# Shaping a nanobody against a PadR family regulator

The starting design is a 125-residue nanobody that rests its CDR3, CDR2 and part of its framework against a mostly helical surface of a bacterial PadR family transcriptional regulator. All structures and binding changes described here are computed predictions, not experimental observations.

Target sequence: MTVAASRRTELLRGVLDLCLLAVISESPAYGYEMTKRLGDRGLVRVGEGSIYPLLGRLERDGLVETYRARSSNGGPPRKYYRPSQAGRVALAIGLPEWRATRDAVDAVLASARIEGAS

Starting design: QVQLQESGGGLVQAGGSLRLSCAASGRISSSQAMGWFRKAPGKEREFVAAIDGGSGTIYYADSVKGRFAFSRDNAKNTVYLQMNSLKPEDTAVYYCVAQKPPTGDGEYGFFSFYWGQGTQVTVSS

Folding the sequences together gives this model.
Amino acid sequence: MTVAASRRTELLRGVLDLCLLAVISESPAYGYEMTKRLGDRGLVRVGEGSIYPLLGRLERDGLVETYRARSSNGGPPRKYYRPSQAGRVALAIGLPEWRATRDAVDAVLASARIEGAS
Amino acid sequence: QVQLQESGGGLVQAGGSLRLSCAASGRISSSQAMGWFRKAPGKEREFVAAIDGGSGTIYYADSVKGRFAFSRDNAKNTVYLQMNSLKPEDTAVYYCVAQKPPTGDGEYGFFSFYWGQGTQVTVSS
């Protein structure tokens, strides 16, 4: 059970869709490329199985568009994702909200008392 | 739980106007984003307009800029979409949306929305 989920993975569940939109806003990507770009920024252990349910919801709700193309590495055509206009608006709204949330959580956590935690 | 109720749809001649309303029956903070999407037969769901609750910035799809005007009544948790110079291609079911707060419901992510039931707008040529 310790390998199936990590605390970090559970914390990311609520924000991973924002991360995915941010990644594909840089350039369109397919699933593996997204996991690689996330990992390059320190978000390791985010595998393709973790992101496809989110991509499905984003596509259903009209925040991403898809098309098929071959990657630069060749191989079979892949399903590429890019932000729709709604996705770009959602990202523009969501980034300041995330920063405010991050700062609020950090402010609360900065006051924590840890004396006697031995 | 929040429920969104759209109204003001109907049949209108090309060049005409309609005003859509969306009232929320529950707690929606003025800081939560709200907006409008539309779905026409044979087309994917399309963004129309939205407001960033924090900054108050209003965004429009390119296809409606200059013709549609979004507004919000802060006192009533109600948003409006004034639709002018309507074209047959504006025919769609129009949906009101509001940002859900992040809560533990499995389908929640940062981009989770409450959706209204939709109101039909039909523009005849």
């Amino acid at each position: 059970m310790t390998v199936a989920a990590s605390r970090r993975t559970e914390l990311l569940r609520g924000v991973l869709d924002l991360c995915l939109l941010a990644v594909i806003s840089e350039s369109p990507a397919y699933g593996y490329e997204m996991t690689k770009r996330l990992g390059d920024r320190g978000l390791v252990r985010v595998g393709e199985g973790s992101i496809y349910p989110l991509l499905g919801r984003l596509e259903r709700d009209g925040l991403v568009e898809t098309y098929r193309a071959r990657s630069s590495n060749g191989g079979p055509p892949r399903k590429y994702y890019r932000p729709s206009q709604a996705g770009r608006v959602a990202l523009a709204i969501g980034l300041p909200e995330w920063r405010a949330t991050r700062d609020a959580v950090d402010a609360v956590l900065a006051s924590a008392r840890i004396e006697g935690a031995s | 739980q929040v429920q969104l109720q759209e109204s003001g749809g109907g049949l209108v001649q090309a060049g005409g106007s309609l005003r859509l309303s969306c009232a929320a029956s529950g707690r929606i903070s003025s800081s939560q984003a709200m907006g409008w999407f539309r779905k026409a037969p044979g087309k994917e769901r399309e963004f129309v307009a939205a407001i960033d609750g924090g900054s108050g910035t209003i965004y429009y799809a390119d296809s409606v800029k200059g013709r549609f005007a979004f507004s919000r009544d802060n006192a009533k948790n109600t948003v409006y979409l004034q639709m002018n110079s309507l074209k047959p291609e504006d025919t769609a079911v129009y949906y009101c949306v509001a940002q859900k707060p992040p809560t533990g419901d499995g389908e929640y992510g940062f981009f989770s929305f409450y959706w209204g039931q939709g109101t039909q707008v039909t523009v005849s040529s």

Numbering runs sequentially along each chain, without an antibody scheme. The binder's F110 and F111 lie around target D17 and L18, while its F37, F47, D52 and Y59 follow the target helix from Q85 to I93. Below, replaced residues belong to the binder and the residues they touch to the target. Each candidate is built from, and compared with, the best design so far.

## The target helix and the loops facing it

Y59 rests on V89, A92 and I93, while Y108 grazes R13 and R57. Would Y59L/Y108G make binding worse or better?

Prediction: Far worse. No reliable pose emerges. Leucine may cover the helix less well than tyrosine's ring, and glycine may loosen CDR3.

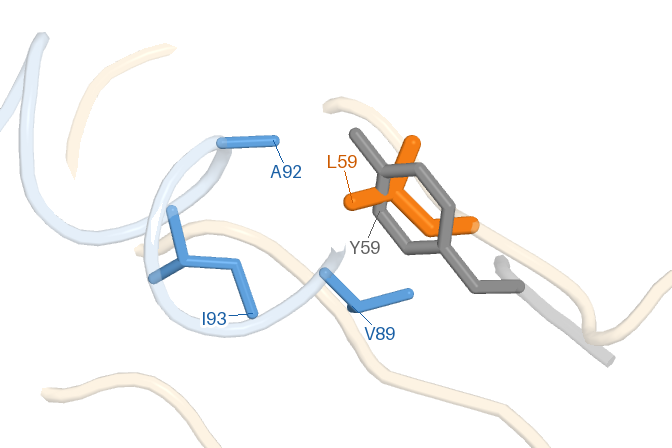
Y59L beside target V89, A92 and I93, with the old side chain gray, the new one orange and target residues blue. The close-ups each come from a single predicted structure, whose polar contacts are dashed; some don't hold up in repeat predictions, and the text doesn't count them.

A33 only brushes I93, as G106 does R13. Is A33P/G106A a gain or a loss for binding?

Prediction: Seemingly neither, so the starting design stays. Both contacts remain marginal.

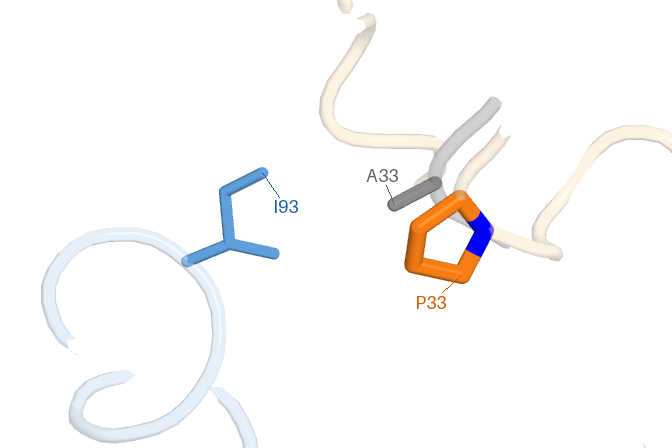
A33P beside target I93.

Q99 grazes E97. F111 nestles among D17, L18, L21, L58, L63 and A90, its backbone hydrogen-bonding to D17 and R57. Does Q99K/F111K weaken the interaction?

Prediction: Yes, greatly, and the binder cannot be placed with confidence. The likely cost is putting lysine's charge into the leucine-rich pocket that F111 fills.

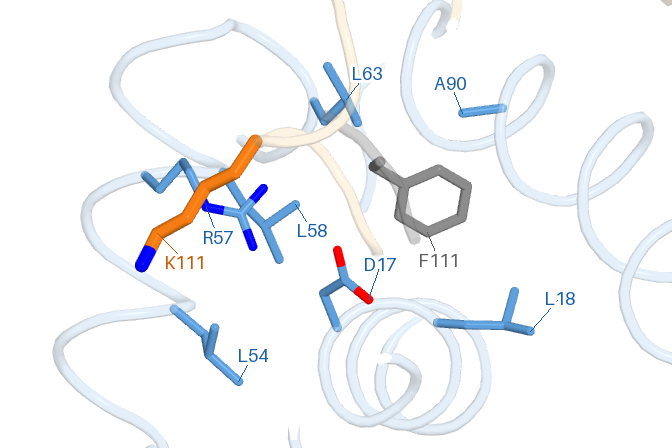
F111K laid onto the earlier pose, among target D17, L18, L58, L63 and A90.

A50 lightly touches V89, and F113 leans on L63. Does A50K/F113W enhance binding?

Prediction: No, it reduces binding, and the pose is uncertain. Either larger side chain may crowd the interface.

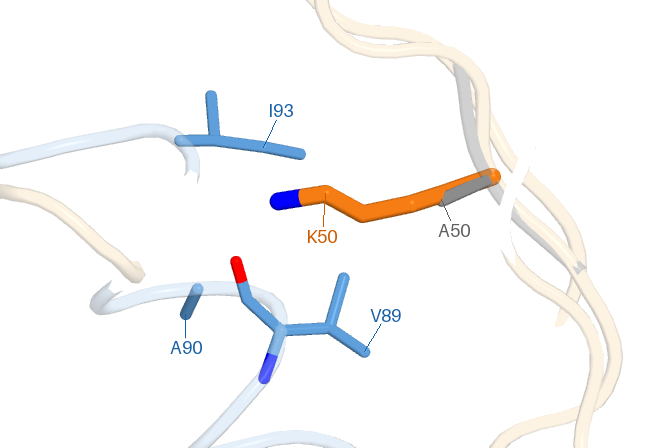
A50K laid onto the earlier pose, near target V89, A90 and I93.

## The target's R13–V15 loop and its surroundings

Neither Q32 nor P102 keeps in contact with the target. Would Q32R/P102F make binding worse or better?

Prediction: Better, and both replacements are carried forward. F102 now lies against G14, while R32 has no lasting partner. A ring can approach glycine's exposed backbone closely, which may help, though neither replacement is tested alone.

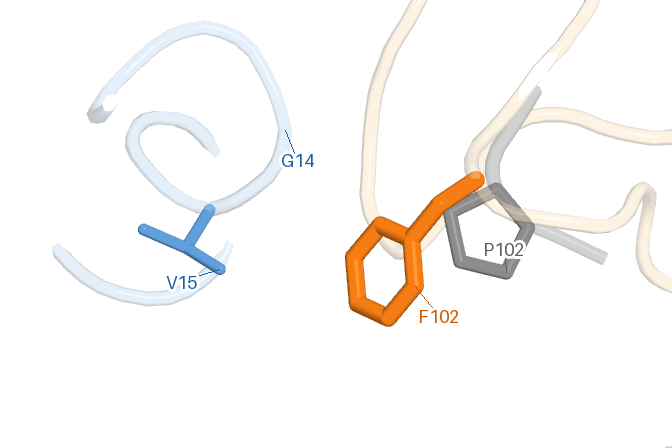
P102F beside target G14 and V15.

Q99 skims E97. F110 touches V15, L18, G94, E97 and W98, and its backbone hydrogen-bonds to D17 and the backbone of G14. Is Q99K/F110D a gain or a loss?

Prediction: Seemingly a large loss, with no dependable pose. Aspartate probably leaves the ring's space unfilled and brings negative charge close to target D17 and E97.

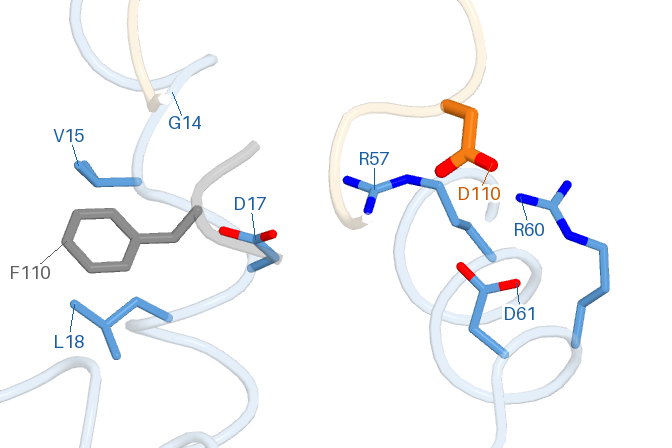
F110D laid onto the earlier pose, near target G14, V15, D17 and L18.

Y59 covers V89, A92 and I93, and S112 hydrogen-bonds to R57. Does Y59E/S112D weaken the interaction?

Prediction: Yes, severely. No convincing complex forms. Glutamate seems ill suited to that nonpolar patch, and any attraction between D112 and target R57 appears insufficient to compensate.

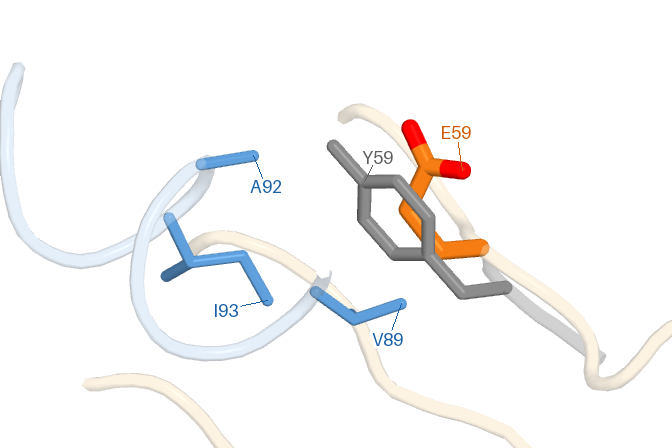
Y59E beside target V89, A92 and I93.

G104 and G106 have no persistent contacts in the best design so far. Does G104L/G106A enhance binding?

Prediction: Yes, and both are kept. L104 forms a backbone-to-backbone hydrogen bond with G14, and A106 rests on R13. Elsewhere, binder R32 gains a salt bridge with E97, and binder R45 a hydrogen bond to the backbone of R60. The binder's Y108, F110 and F111 lose contacts with R13, W98 and R57, respectively. Replacing flexible glycines may settle CDR3 into a better fit, although G106A brought no gain alongside A33P.

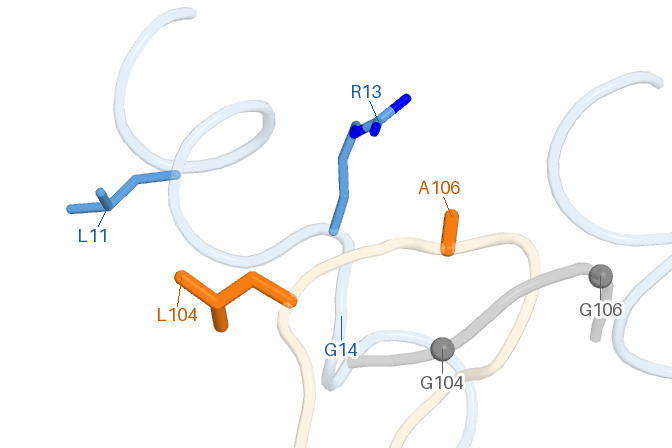
G104L/G106A near target L11, R13 and G14, with the old binder laid onto the new pose.

## Around target L18 and E97

D52 sits against I93, while F110 touches V15, L18, G94 and E97 and bonds through its backbone to G14 and D17. Would D52W/F110Y make binding worse or better?

Prediction: Far worse, without a trustworthy pose. Tryptophan may be too bulky beside I93, or the site holding F110 may not accommodate a hydroxyl.

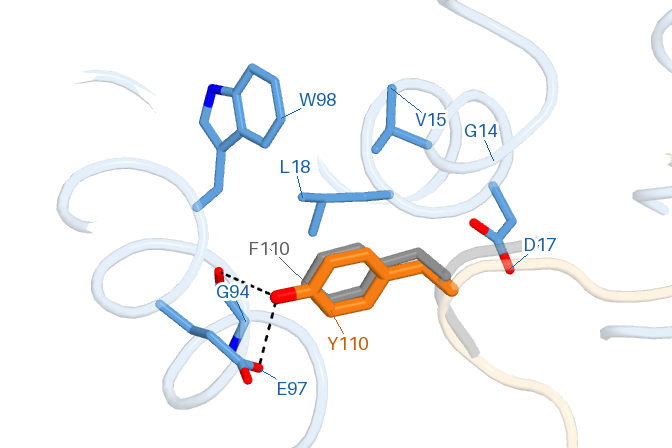
F110Y among target G14, V15, L18, G94 and E97.

R32 forms a salt bridge with E97, and T103 brushes G14. Is R32Q/T103V a gain or a loss?

Prediction: Seemingly a loss. Neither new residue holds a contact, and giving up the charge pair is a plausible cause.

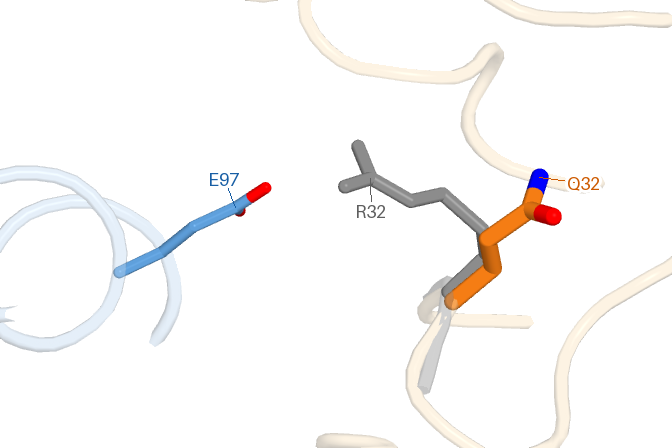
R32Q beside target E97.

F110 lies between the G14 loop and the helix bearing G94, and F111 fills the pocket lined by L18, L21, L58 and L63. Does F110K/F111Q weaken the interaction?

Prediction: Yes, sharply, leaving no clear pose. Flexible polar side chains probably cannot stand in for rings on these largely hydrophobic surfaces.

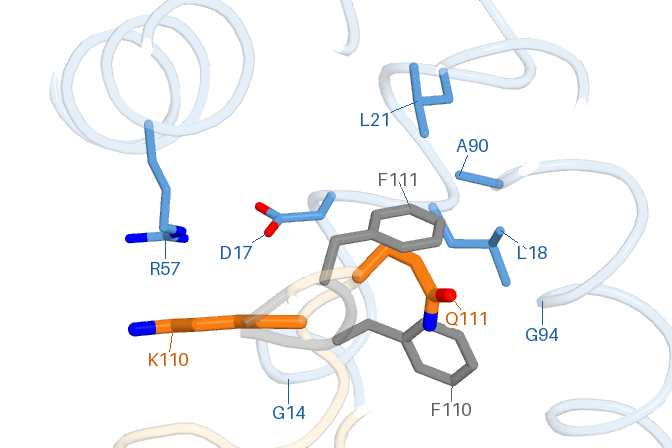
F110K/F111Q among target G14, D17, L18, L21, A90 and G94.

The backbone of E107 hydrogen-bonds to R57, and F110 spans V15, L18, G94 and E97. Does E107Y/F110I enhance binding?

Prediction: No, it greatly reduces binding, even though binder R45 regains a salt bridge with D61. Y107 has no stable contact. I110 keeps the backbone bonds to G14 and D17 but presses only against L18, suggesting that shape and reach matter here as well as hydrophobicity.

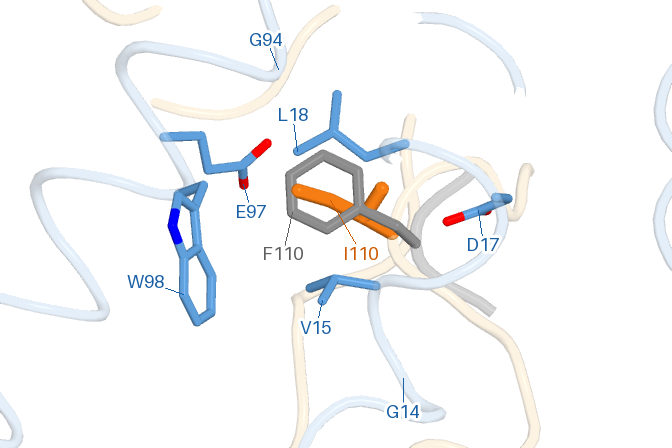
F110I among target G14, V15, D17, L18, G94 and E97.

R32 pairs with E97, and A106 rests on R13. Would R32Q/A106G make binding worse or better?

Prediction: Worse. Q32 loses the pairing, and G106 only skims R13 and G14. Binder F110 recovers its contact with W98 and F111 its backbone bond to R57, but these apparently do not make up the difference.

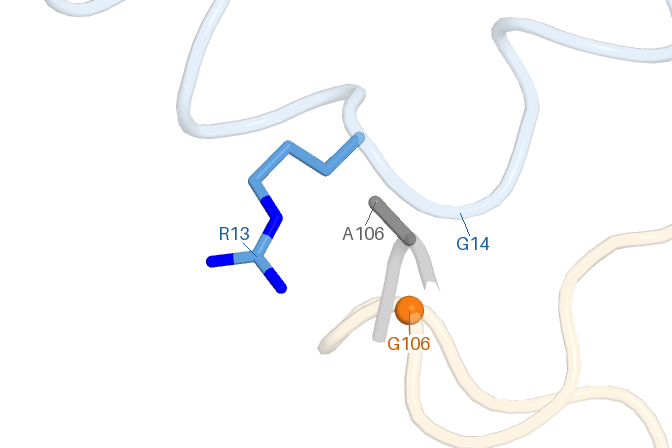
A106G beside target R13 and G14.

## CDR2 and the helix around target I93

Neither S31 nor G54 has a regular partner on the target. Is S31T/G54R a gain or a loss?

Prediction: Seemingly a gain, and this becomes the best design so far. R54 lies against E97, while T31 still makes no lasting contact. Extra positive charge near the glutamate may help, although no new salt bridge is modelled and a contribution from T31 cannot be excluded.

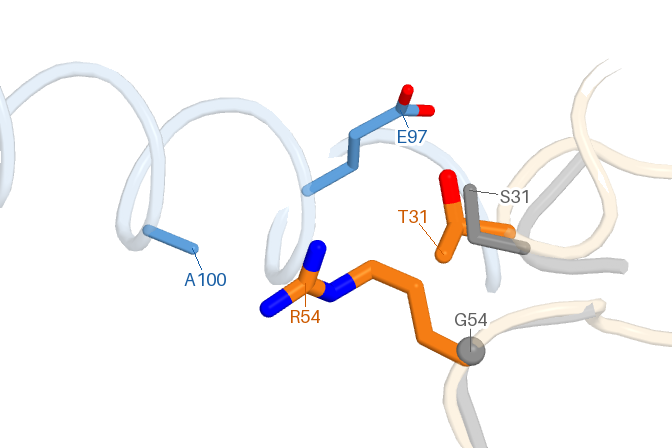
S31T/G54R with target E97 and A100.

D52 touches I93, and F111 occupies its leucine-rich pocket with a backbone bond to D17. Does D52W/F111L weaken the interaction?

Prediction: Yes, by a wide margin, and the pose is unresolved. Leucine may underfill the pocket, but both candidates carrying D52W fare badly, so tryptophan could also be responsible.

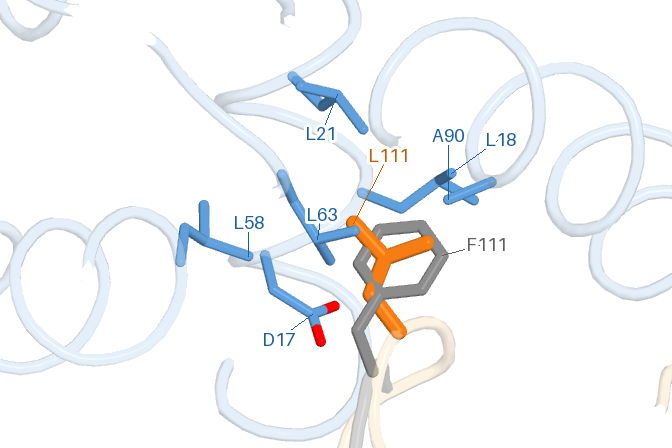
F111L among target D17, L18, L21, L58, L63 and A90.

R32 bridges to E97, and D52 rests on I93. Does R32Y/D52R enhance binding?

Prediction: No, binding falls steeply. Y32 has no lasting contact. R52 reaches I93 and P96, and binder F110 regains W98, but binder R54 leaves E97 and W115 leaves D61. Beyond the lost salt bridge, a long side chain at 52 may shift how the binder sits.

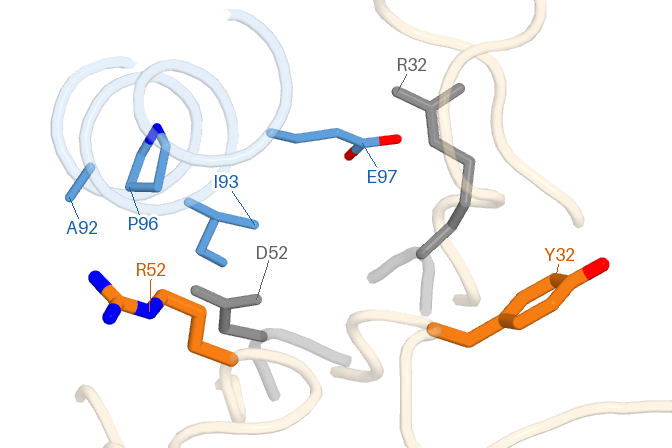
R32Y/D52R near target A92, I93, P96 and E97.

Y59 spans V89, A92 and I93, and F102 covers G14 and V15. Would Y59Q/F102L make binding worse or better?

Prediction: Far worse. Q59 retains only V89, and L102 no longer holds onto the loop. Both surfaces probably suit a broad, flat ring.

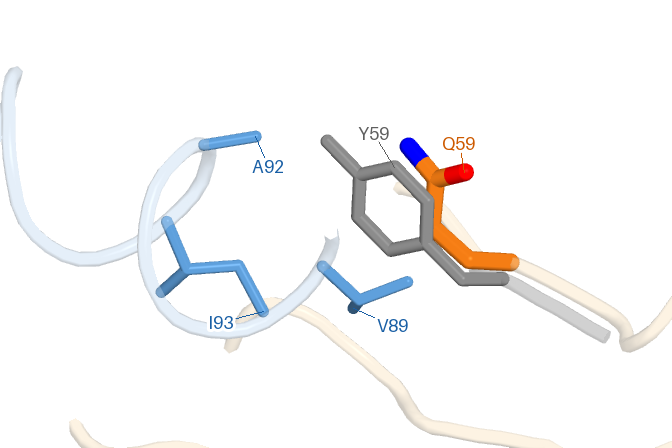
Y59Q beside target V89, A92 and I93.

## The whole interface

The best design overall carries S31T/Q32R/G54R/P102F/G104L/G106A. It is predicted to bind far better than the start, with moderate confidence in its modelled interface.

Final design: QVQLQESGGGLVQAGGSLRLSCAASGRISSTRAMGWFRKAPGKEREFVAAIDGRSGTIYYADSVKGRFAFSRDNAKNTVYLQMNSLKPEDTAVYYCVAQKPFTLDAEYGFFSFYWGQGTQVTVSS

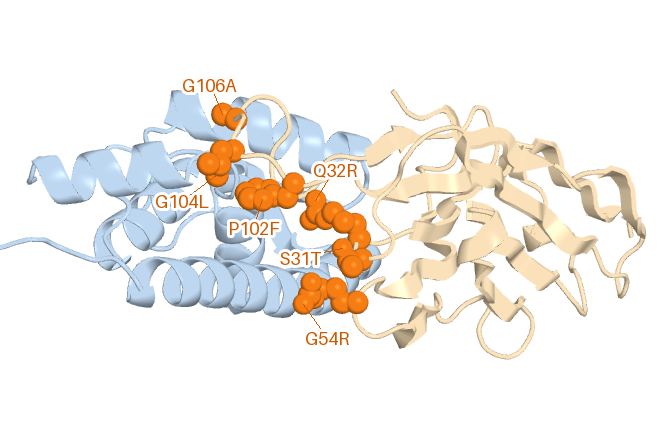
The final complex, with the target pale blue, the binder pale orange and side chains that differ from the start as orange spheres.

The predictions favor an aromatic core on the binder: F110 between the target's G14 loop and G94, F111 in the leucine-rich pocket, and Y59 across V89, A92 and I93. Backbone hydrogen bonds to target G14 and D17 accompany this core, while binder F37, F47, F113 and W115 extend the contact surface.

Around it, they favor arginines at binder positions 32 and 54 facing target E97, a ring at 102 over G14 and V15, and a less glycine-rich CDR3 with L104 and A106.

They disfavor charged, polar or aliphatic substitutes for the core rings, large side chains at binder positions 50 and 52, and removal of the R32 salt bridge. Because every candidate changes two residues, these preferences are inferences, best supported where several candidates agree, as at binder positions 32, 59, 110 and 111.